# Refining an antibody Fv against a DUF2442 domain-containing protein

The target is a DUF2442 domain-containing protein from the Bacteroidota/Chlorobiota group.

Target sequence: MSKLLNTEITIVKYKIVPSKFGGNRLDLQIKLNGELRVTWTSSEVLIGMIKDIPAEGFPFSTIIKKVNDQHYEFT

Starting Fv, numbered sequentially along each chain: VH: EVQLQQSGAELVKAGASVKLSCPASGLHFTYGDMHWVKQRPEQGLEWIGRIDPRYGDTKFDPKFQGKATITADTSSNTAYLQLSSLTSEDTAVYYCARSVVKYFWYWGQGTTLTVSS VL: DIQMTQSSSSFSVSLGDRVTITCKATEDINNKLAWYQQKPGSAPRLLISGASIPQTGVPSRFSGSGSGKDYTLSITSLQTEDVATYYCQQHYSSVYTFGGGTKLEIK

The predicted pose of the binder on its target:
């Protein structure tokens, strides 16, 4: 995740799964410079934001920013 | 199942104020912005402004500074648009819209405001 | 603020036509542009994001293109259900702006 911060990426699809550490994990398939990659996060804000994007809203472009040390946001 | 159920049509006298409401359901209210958009016939869509309900900060098109106030109530998941000193120029349909990541994924049905002399 | 200009306010079109709708920004907006479709009596809906990314369920006859200040929405083989008004919108700045709209009308 940290390698992707402040860089424009395309979110292709996602999945939310239970984390082995409790809570939920967001798995993302992304496109960066034409290359498909996968990444994951446990950020509650990113999970909440992406769940509010309709299926028709994929794929979409964004820049992931770290906000106040403790969480990330799509921008 | 996201719904933006805007308040009903308003008929208001010139010079008065009006407050339009946009209750939202089926979404995480504080994880995105609420927007207001004006539409007069022949002039198309005009973005009025937005509020970030999490922090309460707003941004407006300069044309609406002093005309429009946008507020949000996180306890009722409702955004509001207040228009002051109404004139015939304010007669329009007003949409609320919901954005996550800049795009207006969800729109309310619109509220028709008619300003009478 | 960034102004968006759609050079034509309306087109008279026939079914099956190829239609190109243009949108020009007053400054480079780096593909931070969306296209919205609005049918009579309905709220707008998002059609194209990122200047060129069609939303799921958008017919393949719709495409977006452009860069910098100049963007287009193209419709090949126009259908009856495509009769609508089309708006571009920039979200490059914190003050969002719509173009004036382009209405398609059947001849």

Nothing here is measured: every structure and every effect on binding is a model's prediction.

## 1. Heavy-chain Y55D and light-chain T56S

The prediction for heavy-chain Y55D with light-chain T56S is a neutral change. Neither residue at heavy-chain 55 makes steady contact with the target. Light-chain S56 keeps threonine's contacts with target E56 but loses a hydrogen bond to the target F58 backbone. The starting design remains the parent.

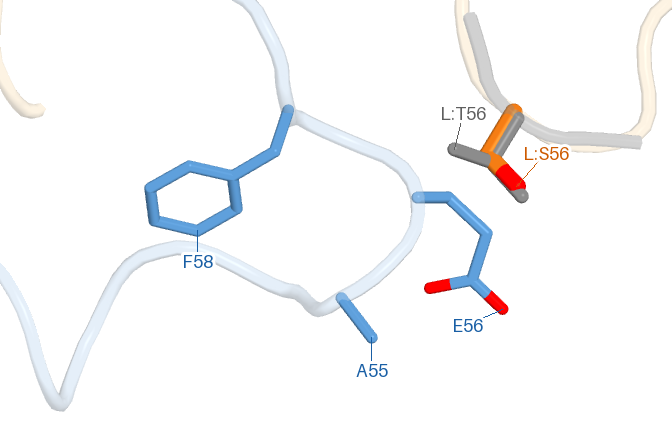
Light-chain T56S near target A55, E56 and F58, with the old side chain gray, the new one orange and target residues blue. Dashes in these pictures mark polar contacts in a single prediction; the text goes by what most predictions agree on, which may be fewer bonds.

## 2. Light-chain I53L and P54L

With light-chain I53L and P54L, the complex is expected to be more stable. In CDR-L2, residue 53 shifts from target P59 to F60, whose ring suits a nonpolar partner, while residue 54 makes no steady contact either way. Heavy-chain R54 also gains a hydrogen bond to target H71. The changes share the credit, and both enter the parent.

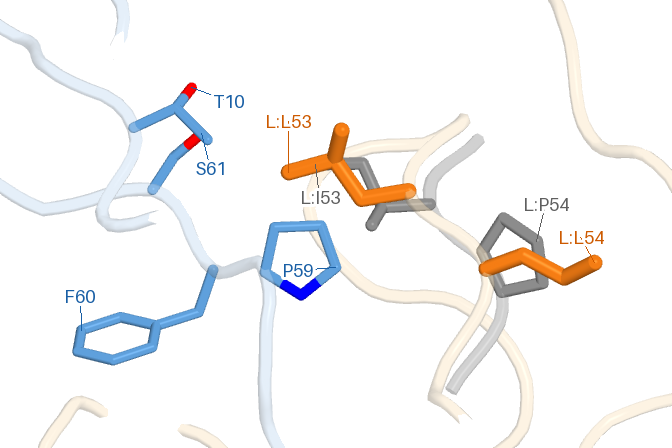
Light-chain I53L and P54L with target T10, P59, F60 and S61.

## 3. Heavy-chain V101L and W105F

Per the model, heavy-chain V101L with W105F impairs recognition. In CDR-H3, L101 adds target I53 to valine's contacts with F60 and F74, but the smaller F105 no longer reaches target F60. Heavy-chain V100 loses target M49, and heavy-chain R54 loses its bond to target H71. The extra reach apparently does not offset these losses, and the parent stands.

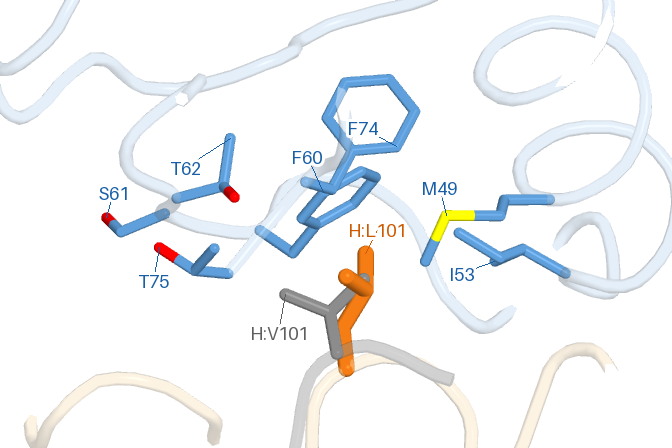
Heavy-chain V101L among target M49, I53, F60 and F74.

## 4. Heavy-chain W105F and light-chain L53I

Heavy-chain W105F with light-chain L53I leaves predicted binding about the same. F105 again gives up target F60 while holding I53, P54 and G57. Light-chain I53 returns to target P59, and light-chain Q55 and T56 gain hydrogen bonds to the target backbone. Phenylalanine looks tolerable here, casting suspicion on V101L in step 3 without isolating it. Neither change is kept.

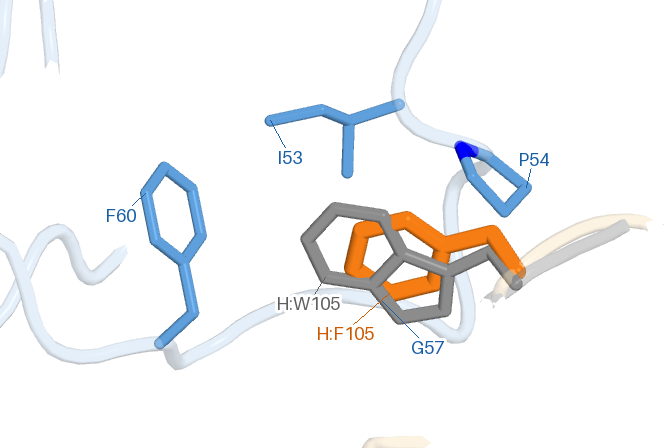
Heavy-chain W105F beside target I53, P54, G57 and F60.

## 5. Heavy-chain Y103E

Heavy-chain Y103E comes out as neutral in the model. The tyrosine only grazes target S61, and glutamate finds no steady partner, which suggests the ring contributes little. The parent is unchanged.

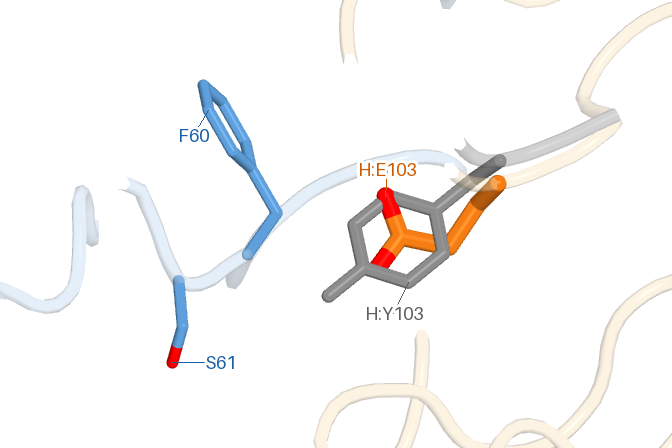
Heavy-chain Y103E near target F60 and S61.

## 6. Heavy-chain W105L and light-chain H91Y

If the binder acquires heavy-chain W105L and light-chain H91Y, the modelled complex becomes more stable. L105 keeps target I53 and P54 but loses G57 and F60, and light-chain 91 has no steady target contact before or after. Light-chain Q55 and T56 gain hydrogen bonds to the backbone of target P59 and F58, respectively, while T56 trades target E56 for A55. A smaller residue at 105 may let CDR-L2 settle differently, though H91Y could act indirectly. Both are carried forward.

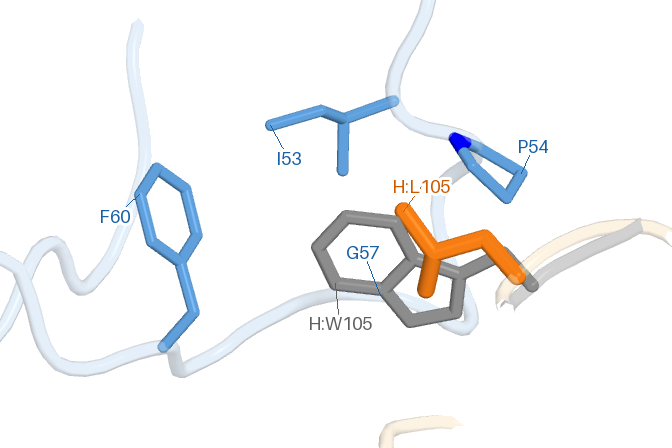
Heavy-chain W105L with target I53, P54, G57 and F60.

## 7. Heavy-chain K102R and light-chain L54F

Heavy-chain K102R with light-chain L54F is predicted to impair recognition severely. Arginine makes fuller contact with target T75, and light-chain F54, like leucine, only skims target F58 and P59. Light-chain Q55 loses its bond to the target P59 backbone, hinting at a disturbed CDR-L2, but the contacts hardly explain so large a drop. Both changes are discarded.

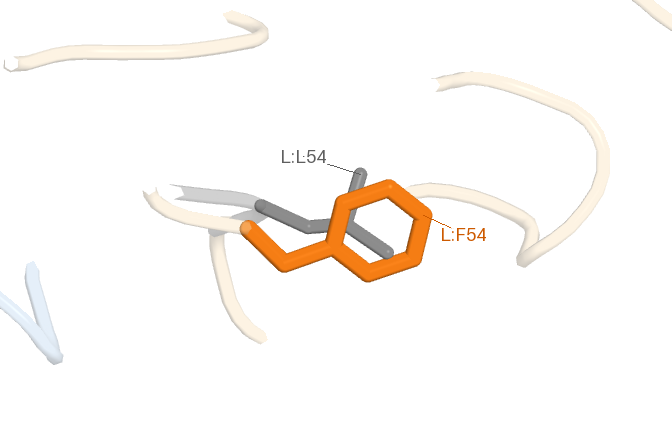
Light-chain L54F, with no target residue close enough to draw.

## 8. Heavy-chain V101Y and light-chain S49E

Introduced together, heavy-chain V101Y and light-chain S49E sharply weaken predicted binding. The model cannot place this variant reliably, so only the parent's contacts guide us. V101 rests against target F60 and F74, and the framework residue S49 brushes target P59 and F60. Tyrosine may be too bulky, or glutamate may bury a charge against nonpolar surface. The parent stays.

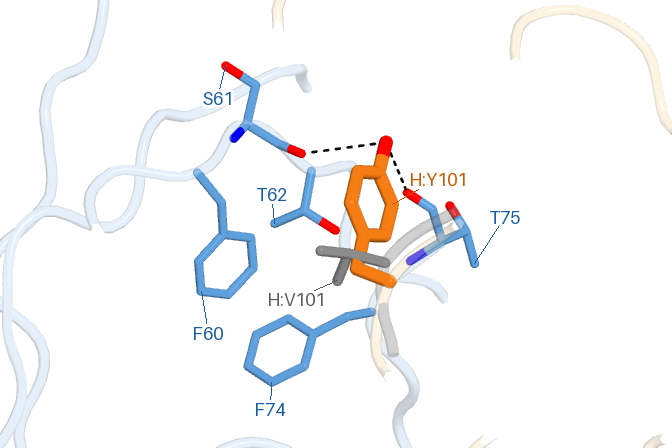
Heavy-chain V101Y with target F60, S61, T62, F74 and T75.

## 9. Heavy-chain Y31M

Heavy-chain Y31M is a predicted setback. In CDR-H1, tyrosine covers V45, G48 and M49 on a target helix, whereas methionine reaches only G48. Heavy-chain H28 also loses its packing and hydrogen bond with target G48. A flat ring probably suits the surface that glycine leaves open and helps position H28. Tyrosine is retained.

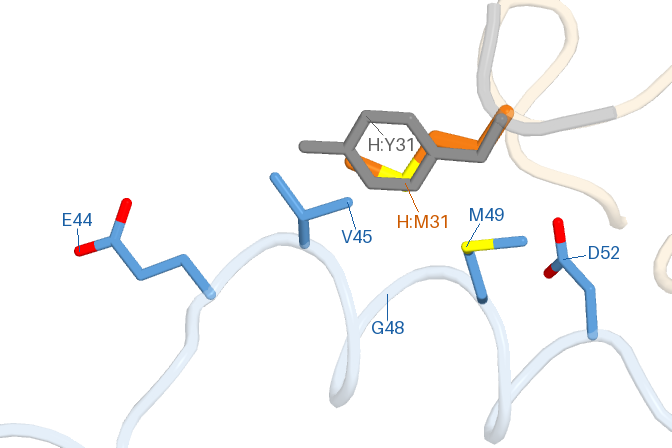
Heavy-chain Y31M against target V45, G48, M49 and D52.

## 10. Heavy-chain Y106F

With heavy-chain Y106F, the computed complex is less stable. The ring still meets target P54, but removing the hydroxyl removes the hydrogen bond to the target D52 backbone, and heavy-chain L105 slips off target P54. So small a change points to that bond as a useful anchor. The parent keeps Y106.

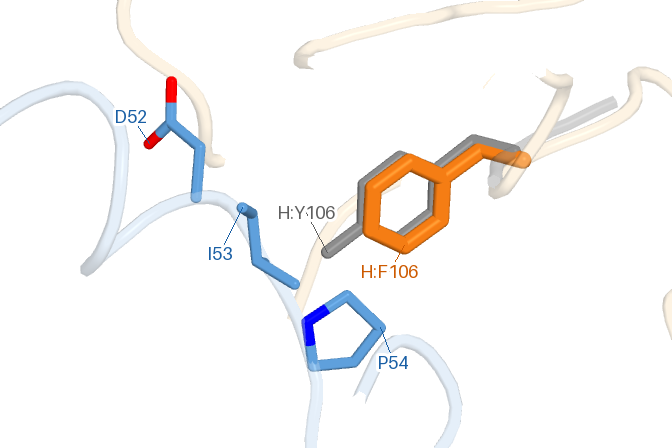
Heavy-chain Y106F beside target D52, I53 and P54.

## 11. Heavy-chain L27K and light-chain S49F

According to the model, heavy-chain L27K with light-chain S49F greatly impairs recognition. No trustworthy binding arrangement emerges. In the parent, L27 only just reaches target D52, and S49 lies by target P59 and F60. Both large replacements for S49 accompany a collapse, suggesting limited room, although each comes with another change. Neither change is adopted.

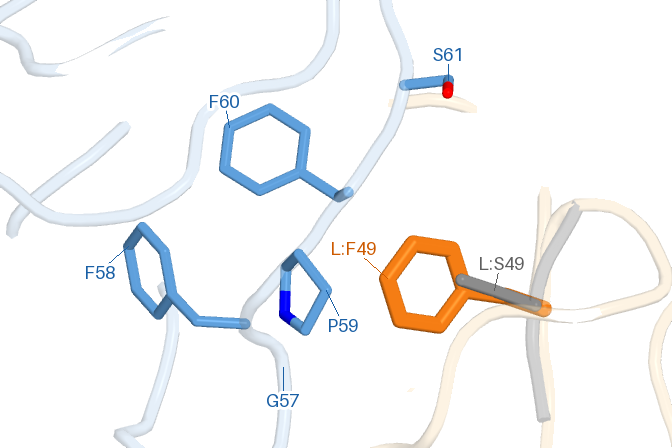
Light-chain S49F laid onto the parent's pose, with target G57 through S61.

## 12. Heavy-chain Y103L

Heavy-chain Y103L improves predicted binding. Leucine itself makes only glancing contact, with target G57 and F60 in place of F60 and S61. Around it, heavy-chain V101 gains target I53, heavy-chain L105 gains target G57, and light-chain S49 hydrogen-bonds to the target P59 backbone, though heavy-chain V100 loses target M49. Since glutamate brought no gain, a compact nonpolar side chain seems to help the neighbours seat. This variant becomes the parent.

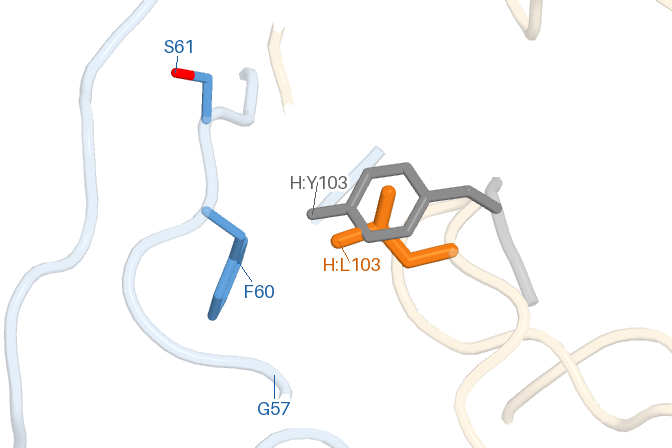
Heavy-chain Y103L near target G57, F60 and S61.

## 13. Heavy-chain L105M

The forecast for heavy-chain L105M is essentially no change. Methionine, similarly sized and nonpolar, covers the same target I53, P54 and G57, although heavy-chain V101 loses target I53. Leucine stays.

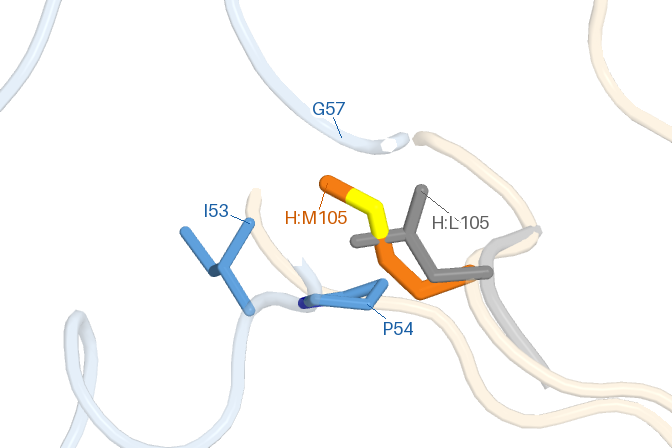
Heavy-chain L105M against target I53, P54 and G57.

## 14. Heavy-chain K102V and L105A

Given heavy-chain K102V and L105A, the complex is expected to be far less stable. V102 loses lysine's marginal contact with target T75. A105 holds only target P54, and heavy-chain V101 also loses target I53. Alanine probably leaves this nonpolar patch underfilled, but both replacements of K102 accompany large drops, so the lysine may matter too. The parent is retained.

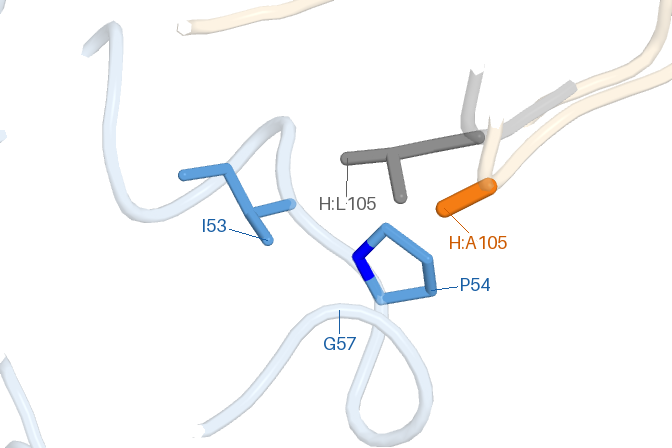
Heavy-chain L105A with target I53, P54 and G57.

## 15. Heavy-chain Y106V and light-chain Q55I

The model indicates that heavy-chain Y106V with light-chain Q55I impairs recognition. V106 keeps target P54 but cannot bond to the D52 backbone. I55 merely leans on target E56, where glutamine hydrogen-bonds to the backbone of E56, G57 and P59. Light-chain S49 loses its bond to target P59 too. Both changes strip polar groups from backbone partners, a plausible cause, and neither is kept.

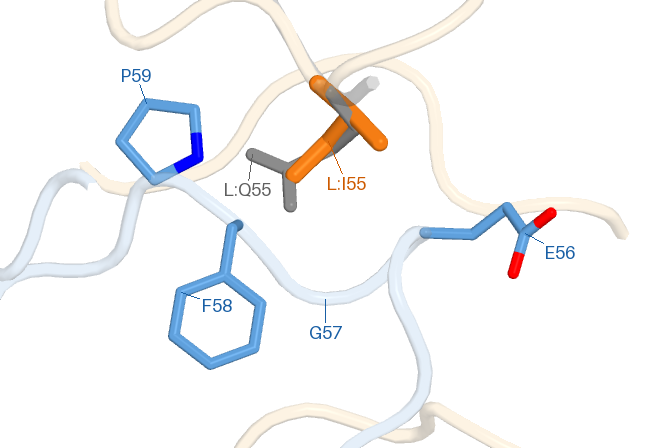
Light-chain Q55I beside target E56, G57, F58 and P59.

## 16. Heavy-chain Y31W and light-chain Q55H

In this binder, heavy-chain Y31W with light-chain Q55H weakens predicted binding. Despite its size, tryptophan keeps target G48 and loses M49. Histidine bonds to the target E56 backbone but not to G57 or P59, and light-chain S49 again loses its hydrogen bond. A rigid ring seems a poor substitute for glutamine's flexible amide, though either change could be responsible. The parent stands.

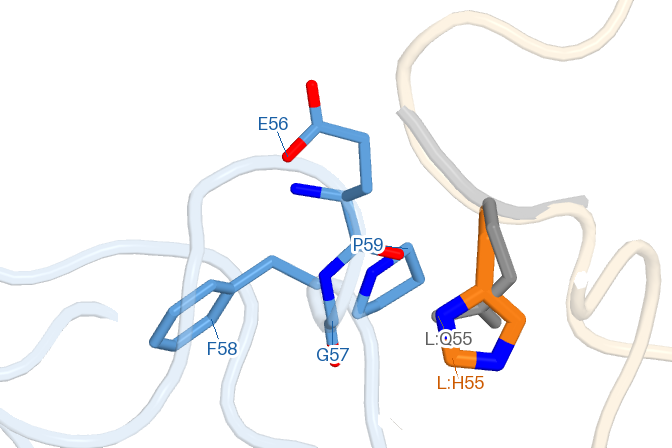
Light-chain Q55H beside target E56, G57, F58 and P59.

## The resulting design

The best design comes from step 12 and carries heavy-chain Y103L and W105L with light-chain I53L, P54L and H91Y. It is predicted to bind far better than the start, with a confidently modelled interface.

Final sequence: VH: EVQLQQSGAELVKAGASVKLSCPASGLHFTYGDMHWVKQRPEQGLEWIGRIDPRYGDTKFDPKFQGKATITADTSSNTAYLQLSSLTSEDTAVYYCARSVVKLFLYWGQGTTLTVSS VL: DIQMTQSSSSFSVSLGDRVTITCKATEDINNKLAWYQQKPGSAPRLLISGASLLQTGVPSRFSGSGSGKDYTLSITSLQTEDVATYYCQQYYSSVYTFGGGTKLEIK

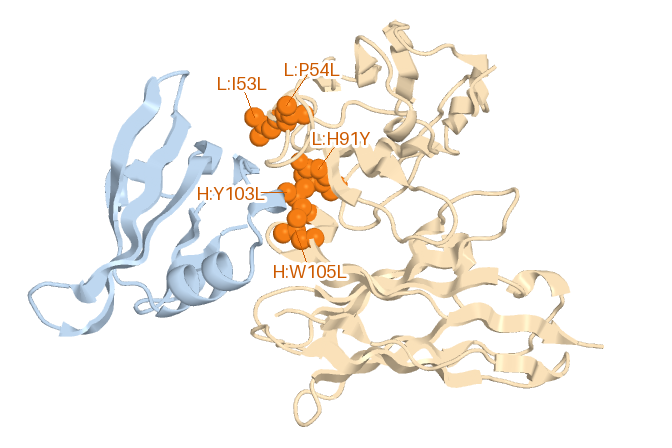
The final complex, with the target pale blue, the binder pale orange and side chains that differ from the start as orange spheres.

## What this target wants

The predictions favor moderately sized nonpolar side chains over target I53, P54, G57, F60 and F74. Heavy-chain V100, V101 and L105 supply them, with light-chain L53 alongside at target F60. Leucine or methionine serves at heavy-chain 105, and leucine at heavy-chain 103 appears to improve the surrounding fit.

They also favor polar groups that reach the target backbone: heavy-chain H28 at target G48 and D52, the heavy-chain Y106 hydroxyl at target D52, and light-chain S49, Q55 and T56 along target E56 to P59. Heavy-chain Y31 is the preferred cover for the helix at target G48. Salt bridges from heavy-chain R54 to target E73 and light-chain K32 to target E8 appear in both starting and final designs, but their value is untested.

The clearest changes to avoid are heavy-chain Y31M and loss of the Y106 hydroxyl. Paired changes also argue, less firmly, against enlarging heavy-chain V101 or light-chain S49, shrinking heavy-chain 105 to alanine, and replacing heavy-chain K102 or light-chain Q55.